Client: A phenylalanine in one of the target's strands stands out at this site. The target is a DUF4258 domain-containing protein from Planctomycetota, and the binder is a nanobody.

Target: MNLHDALIDWDEPDDENSNTGHIAEHGLTPDEVESALFDGDTTFDVSDSSGRPIAFGKTVTGRFIAIVFEVLNIADPLIVRPITAYEVSEPRK

Starting nanobody: QVQLQESGGGLVQPGGSLRLSCSASGSVGSLKSMGWYRQALGKQRELVANIATNGYALYIDSVKGRFTISRDNAKNMVYLQMNSLKPEDTAVYFCNASKDFLFNIDDEDAYWGQGTQVTVSS

Backbone model:
């Protein structure tokens, strides 16, 4: 399922410990992360280790990624804040 | 298929408390989240609270600090403890369950109970 009409909360790139900086450490851009979050085939779960929500989706650039995130506002509007993201192996169905 | 049954609604005075319960049965092993939505007369159904299988809980701002969602995985139960109730909390409360986390109330991967009425009035 996808995040209809969600706003994505990105830090300014020059902030220390910014979420944009965290995804850049893994070679990902905000546009790639958003494309995976909004993809219709993206799946959502919660991490047993971190306890945070996690999304698994494919970017428009063809990469399969995991996105750890928080929900800052659940409705009107839905606001999601990526914490980190990284490439993972696509599981077989 | 998953079947959901709510209970615990009723009439209560402002400042009062109610505890809603939702029992899940059927193919419950595939569920990733359960939650509560509400629909007041003449309004759209809105999310109230959601809880993932690991206990990660989310609330709309208007109920934070007053409502607590919890789950008992062994019993396939989800609860909504509603404290400090206000007239604006008056609605039909629906239990919801999903094979995904948090999204798409019109989704064919989502299941709904019949609803239980909560009325907060003098």
């Amino acid at each position: 399922m996808n995040l209809h009409d969600a706003l994505i909360d990105w830090d300014e790139p020059d902030d220390e410990n910014s979420n944009t900086g965290h995804i850049a450490e893994h070679g990902l851009t905000p546009d790639e992360v958003e494309s995976a979050l909004f993809d219709g085939d993206t799946t959502f779960d919660v991490s047993d280790s971190s306890g945070r929500p996690i999304a698994f989706g494919k970017t428009v650039t063809g990469r399969f990624i995991a996105i750890v995130f928080e929900v800052l506002n659940i409705a009107d509007p839905l606001i999601v804040r990526p914490i980190t993201a990284y490439e993972v192996s696509e599981p077989r169905k | 298929q998953v079947q959901l049954q709510e209970s615990g609604g009723g009439l209560v005075q402002p400042g009062g408390s109610l505890r809603l319960s939702c029992s899940a049965s059927g193919s419950v092993g595939s569920l990733k989240s359960m939650g509560w939505y509400r629909q007041a007369l003449g309004k759209q159904r809105e999310l109230v609270a959601n809880i993932a299988t690991n206990g990660y809980a989310l609330y709309i701002d208007s109920v934070k600090g007053r409502f607590t969602i919890s789950r008992d995985n062994a019993k396939n139960m989800v609860y909504l403890q509603m404290n400090s109730l206000k007239p604006e909390d008056t609605a039909v409360y629906f239990c919801n369950a999903s094979k995904d986390f948090l999204f798409n109330i019109d989704d064919e991967d989502a299941y709904w109970g019949q609803g239980t009425q909560v009325t907060v009035s003098s």

How do they meet?

Consultant: That phenylalanine is target F44, which lies against binder F101 and F103 in CDR3. CDR2 covers target V46, P53, V71 and I74, while binder K32 pairs with target D45. Numbering is sequential along each chain, not by an antibody scheme. All structures and binding changes here come from a model's assessment of each variant, not from measurement.

Client: What does Y56H in CDR2 do?

Consultant: It is predicted to be deleterious. The tyrosine rests on target P53, and the mutant cannot be placed reliably. Histidine's smaller, more polar ring may cover proline less well.

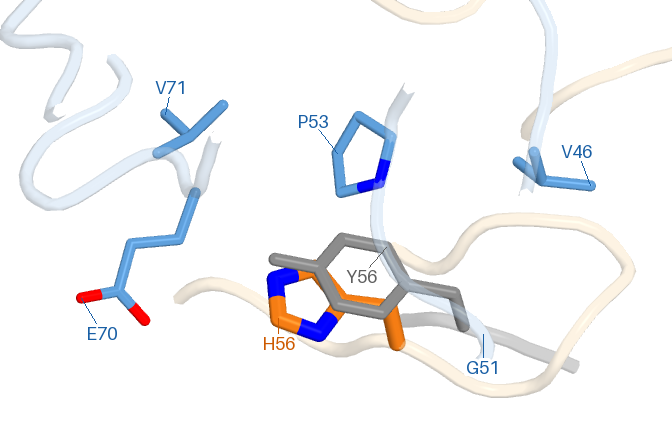
Y56H near target P53 and V71, with the old side chain gray, the new one orange and target residues blue. The close-ups each come from a single predicted structure, whose polar contacts are dashed; a bond that most other predictions lack is treated as absent in the text.

Client: And D100N in CDR3?

Consultant: Predicted affinity is higher, making this mutant the current lead. Aspartate grazes target T43 and F44, asparagine only F44, and binder L47 gains contact with target M1. Shedding a negative charge may suit a strand that carries target D45.

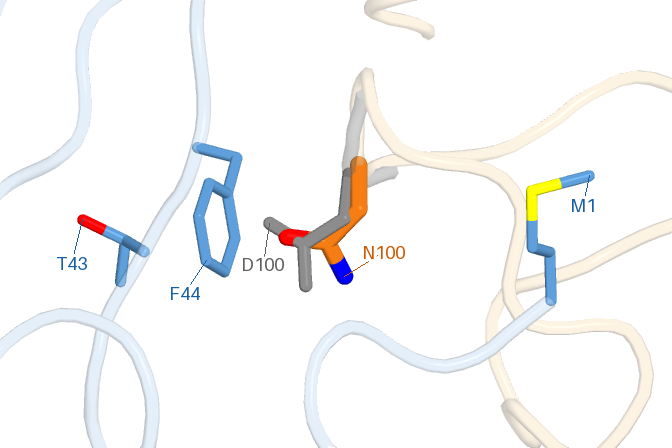
D100N with target M1, T43 and F44.

Client: What about I105P, further along CDR3?

Consultant: It underperforms the current lead in silico. Isoleucine only brushes target M1, yet proline leaves the pose uncertain. Its rigid ring and missing backbone NH may disturb the loop.

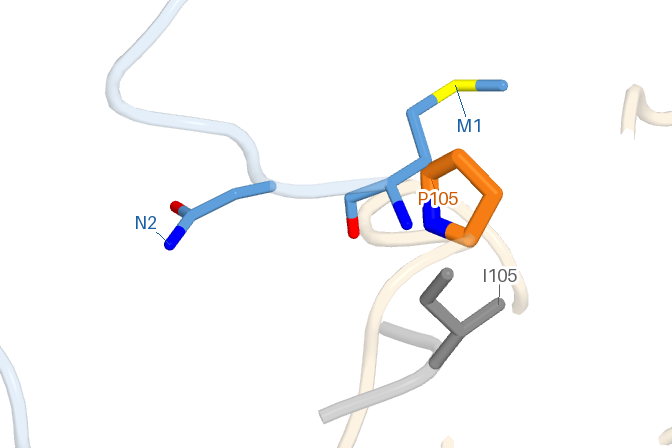
I105P overlaid on the earlier pose, near target M1 and N2.

Client: How does N54L in CDR2 fare?

Consultant: The swap is expected to hurt. Asparagine sits against target V46 and hydrogen-bonds to the backbone of target G51. Leucine's side chain cannot make that bond, which may explain why no dependable pose emerges.

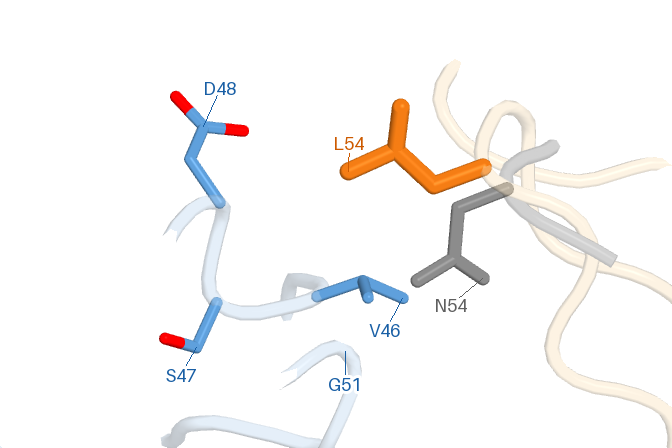
N54L with target V46, D48 and G51.

Client: And its neighbor, T53R?

Consultant: Predicted binding is improved, so the current lead now carries T53R and D100N. Threonine has no lasting target contact, whereas the long, positive arginine forms salt bridges with target D45 and D48 and leans on V46. Binder N100 also gains a hydrogen bond to the target F44 backbone.

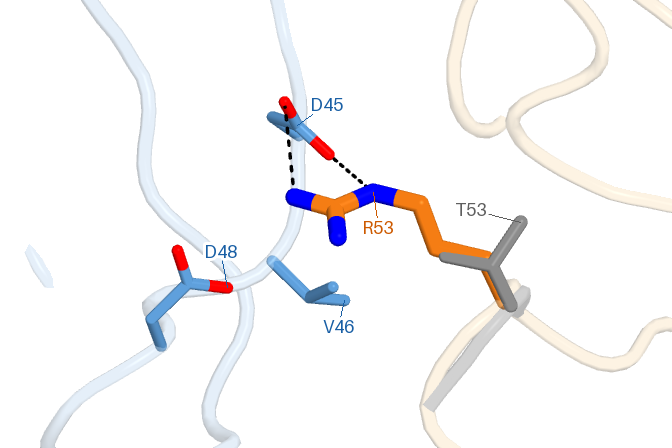
T53R with target D45, V46 and D48.

Client: What happens with Y56S?

Consultant: Predicted affinity is much lower, with no trustworthy pose. Serine is too short to replace the tyrosine ring on target P53. Together with the histidine result, this suggests a need for a broad aromatic surface.

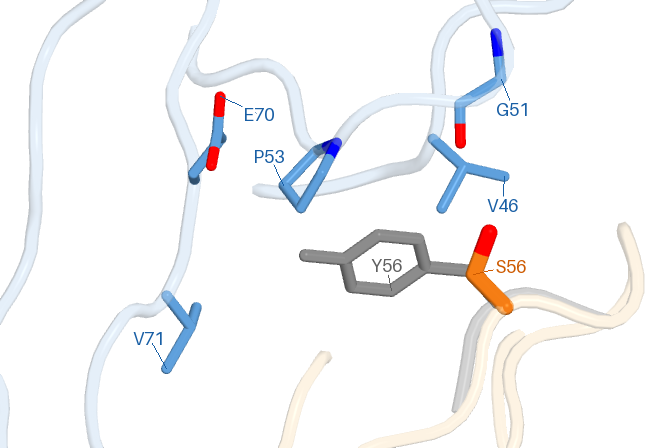
Y56S overlaid on the earlier pose, near target P53 and V71.

Client: How about L102F in CDR3?

Consultant: This mutant underperforms in silico. Phenylalanine keeps leucine's contact with target M1 and adds V71, but binder N100 and F101 lose their hydrogen bonds to the target F44 backbone, and binder F103 leaves M1. The extra bulk may shift the loop off the strand.

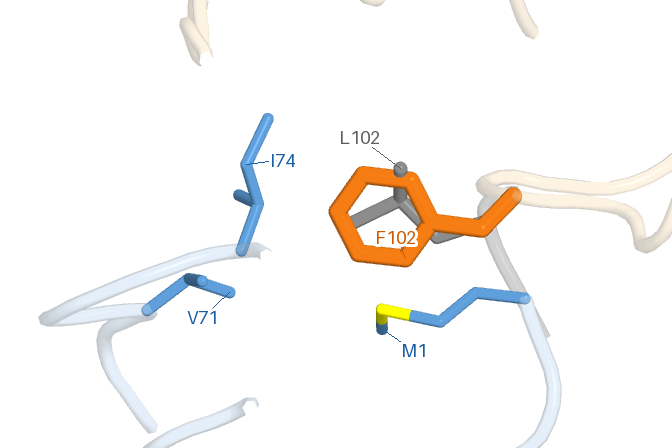
L102F with target M1, V71 and I74.

Client: And L102E?

Consultant: Predicted binding is reduced. Glutamate still touches target M1 and hydrogen-bonds to its backbone, while binder Y56 and F103 gain contacts with target V71 and I74, respectively. However, binder R53 loses target D48, and binder N100 and F103 lose their hold on target F44. Both replacements of this leucine seem to unsettle the loop around F44.

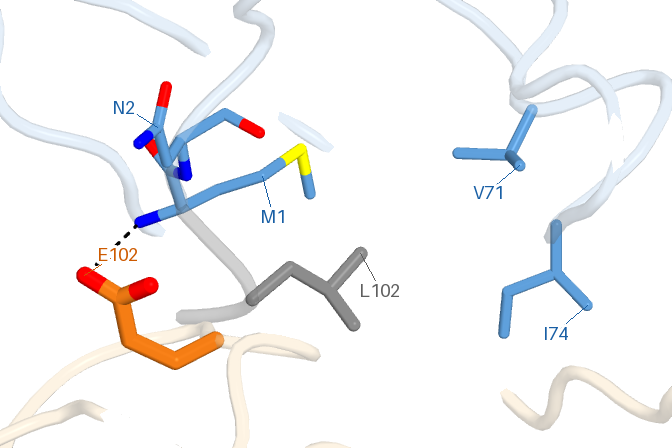
L102E with target M1, N2, V71 and I74.

Client: What about S33G in CDR1 together with N104D in CDR3?

Consultant: The pair is predicted to be strongly beneficial, and both join the current lead. Binder position 33 has no persistent target contact either way. N104 only skims target M1, whereas D104 nestles against target L3 and hydrogen-bonds to its backbone and to H4, as suits a carboxylate. Binder N50, R53 and L102 gain packing, while I60 and F103 lose some. The new bonds may anchor the target's N-terminus, but neither swap appears alone, so the credit cannot be divided.

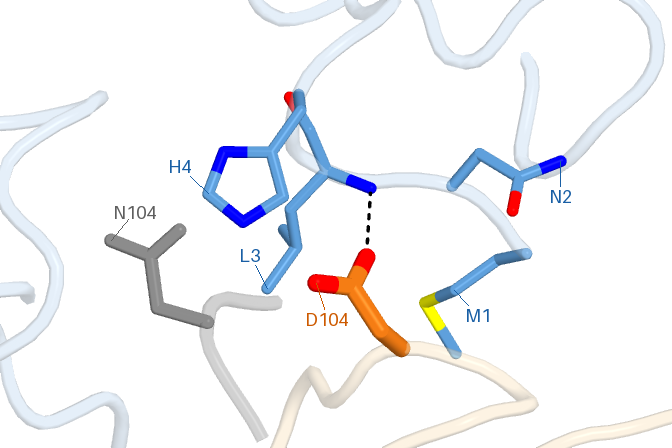
N104D with target M1, L3 and H4, the old binder overlaid on the new pose.

Client: What if R53T and N100D restore those starting residues?

Consultant: That is expected to hurt badly. Threonine barely reaches target D45 and V46, giving up arginine's salt bridges and its hydrogen bond to the V46 backbone. D100 keeps asparagine's contacts with target T43 and F44. The lost bonds point to binder position 53, though the restored negative charge may contribute too.

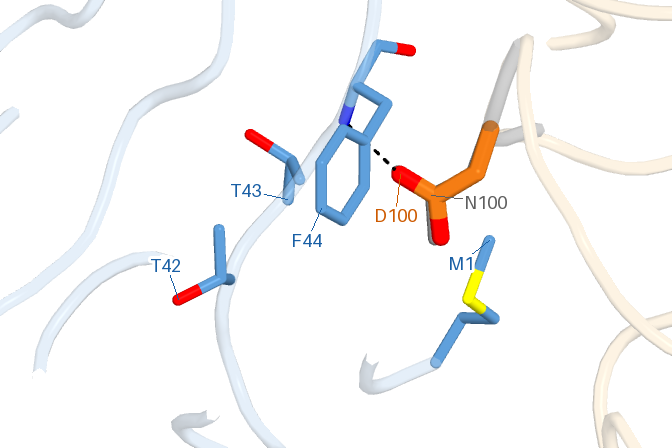
N100D with target T43 and F44.

Client: And S30G in CDR1 with I105E?

Consultant: Predicted binding is essentially unchanged, so the current lead stays. Binder position 30 makes no regular target contact. In this lead, binder I105 has a backbone-to-backbone hydrogen bond with target M1, which glutamate preserves.

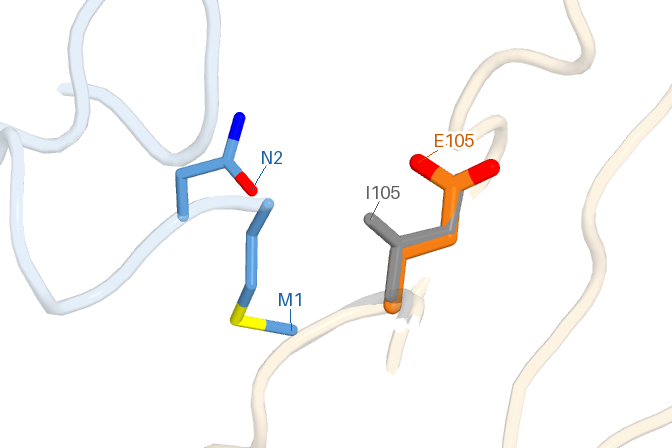
I105E, from the mutant with S30G, near target M1 and N2.

Client: What does I105E do alone?

Consultant: It is predicted to be neutral and is not kept. The bond to target M1 persists, suggesting that this position works through its backbone, which proline would alter.

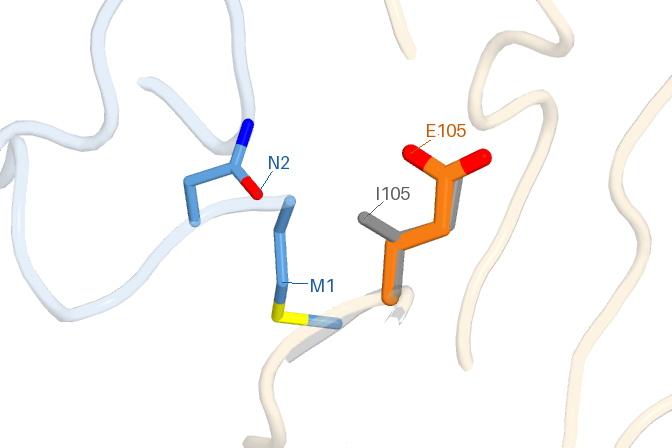
I105E alone, near target M1 and N2.

Client: How does F101V in CDR3 compare?

Consultant: Predicted affinity is far lower. Phenylalanine spans target F44, D45, V46 and P53 and bonds backbone-to-backbone with F44; valine retains only D45 and V46. Binder L102 picks up target V71, but binder Y37, L47 and N50 all lose target M1. The large ring probably seats the wider interface.

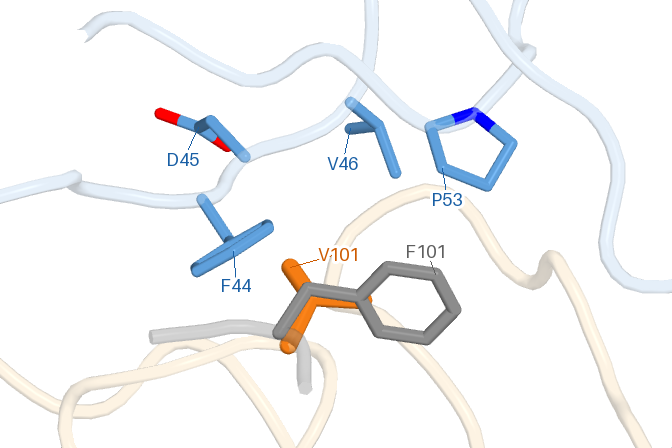
F101V with target F44, D45, V46 and P53.

Client: And L58F in CDR2?

Consultant: It underperforms by a wide margin in silico. Both side chains lie against target V71 and I74, so the contacts do not explain the drop. The rigid ring may simply fit less well.

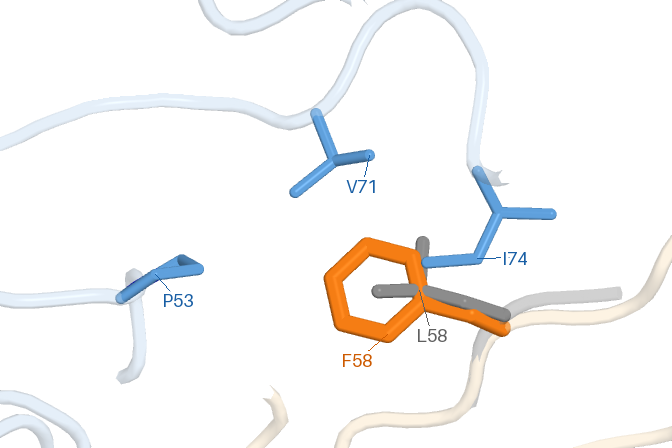
L58F with target P53, V71 and I74.

Client: What about S30G by itself?

Consultant: Predicted affinity is about the same, and the current lead stands. Neither serine nor glycine engages the target consistently.

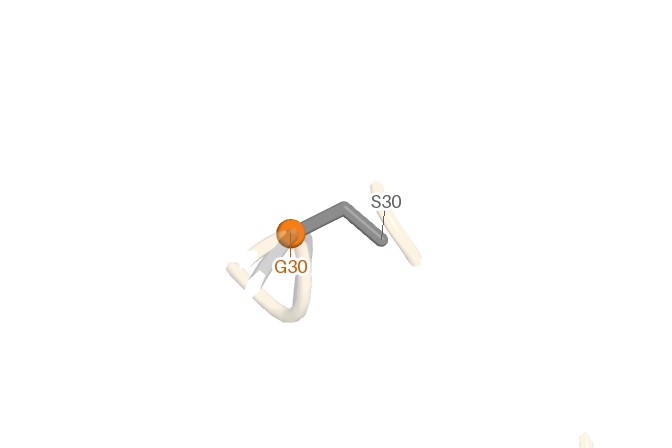
S30G, with no target residue close enough to draw.

Client: And S98A in CDR3 with I105E?

Consultant: The combination is predicted to be deleterious. Binder position 98 has no stable target contact before or after, but E105 loses the backbone bond to target M1 and merely grazes N2, H4 and G40. Binder K32 loses its salt bridge, and L47 and N50 leave target M1, although binder I60 and L102 gain contacts. Since I105E alone is neutral in the predictions, S98A or the pairing is the likely cause, perhaps through loop shape.

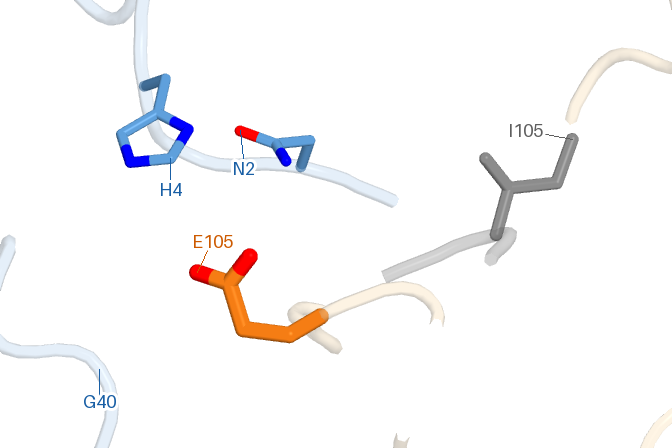
I105E near target N2, H4 and G40, the old binder overlaid on the new pose.

Client: Which design comes out best overall?

Consultant: The one carrying S33G, T53R, D100N and N104D. It far outperforms the start in silico, with a confidently modelled interface.

Final nanobody: QVQLQESGGGLVQPGGSLRLSCSASGSVGSLKGMGWYRQALGKQRELVANIARNGYALYIDSVKGRFTISRDNAKNMVYLQMNSLKPEDTAVYFCNASKNFLFDIDDEDAYWGQGTQVTVSS

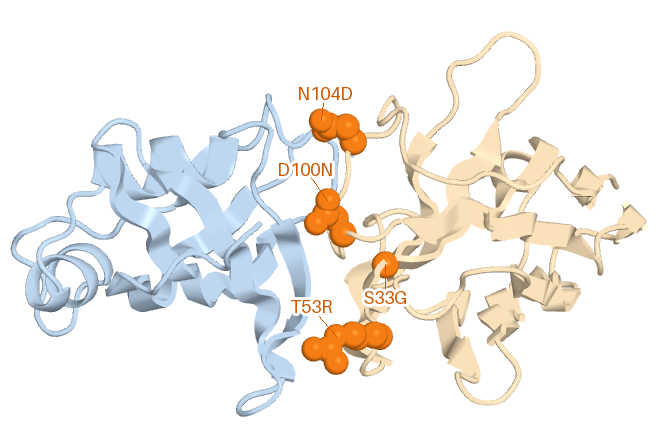
The final complex, target pale blue and binder pale orange, with side chains that differ from the start as orange spheres.

Client: So what does this target want from a binder?

Consultant: Along the target's F44 strand, the predictions favor a large aromatic at binder 101, neutral asparagine at 100, and arginine at 53 to reach target D45 and D48, with binder K32 also pairing with D45. Nearby they favor asparagine at binder 54 for the target G51 backbone, tyrosine at 56 over target P53, and leucine at 58 against target V71 and I74. At the target's N-terminus, they favor leucine at binder 102, aspartate at 104 in company with glycine at 33, and an available backbone at 105.

They disfavor shrinking binder 56 or 101, leucine at 54, phenylalanine at 58 or 102, glutamate at 102, proline at 105, and S98A combined with I105E.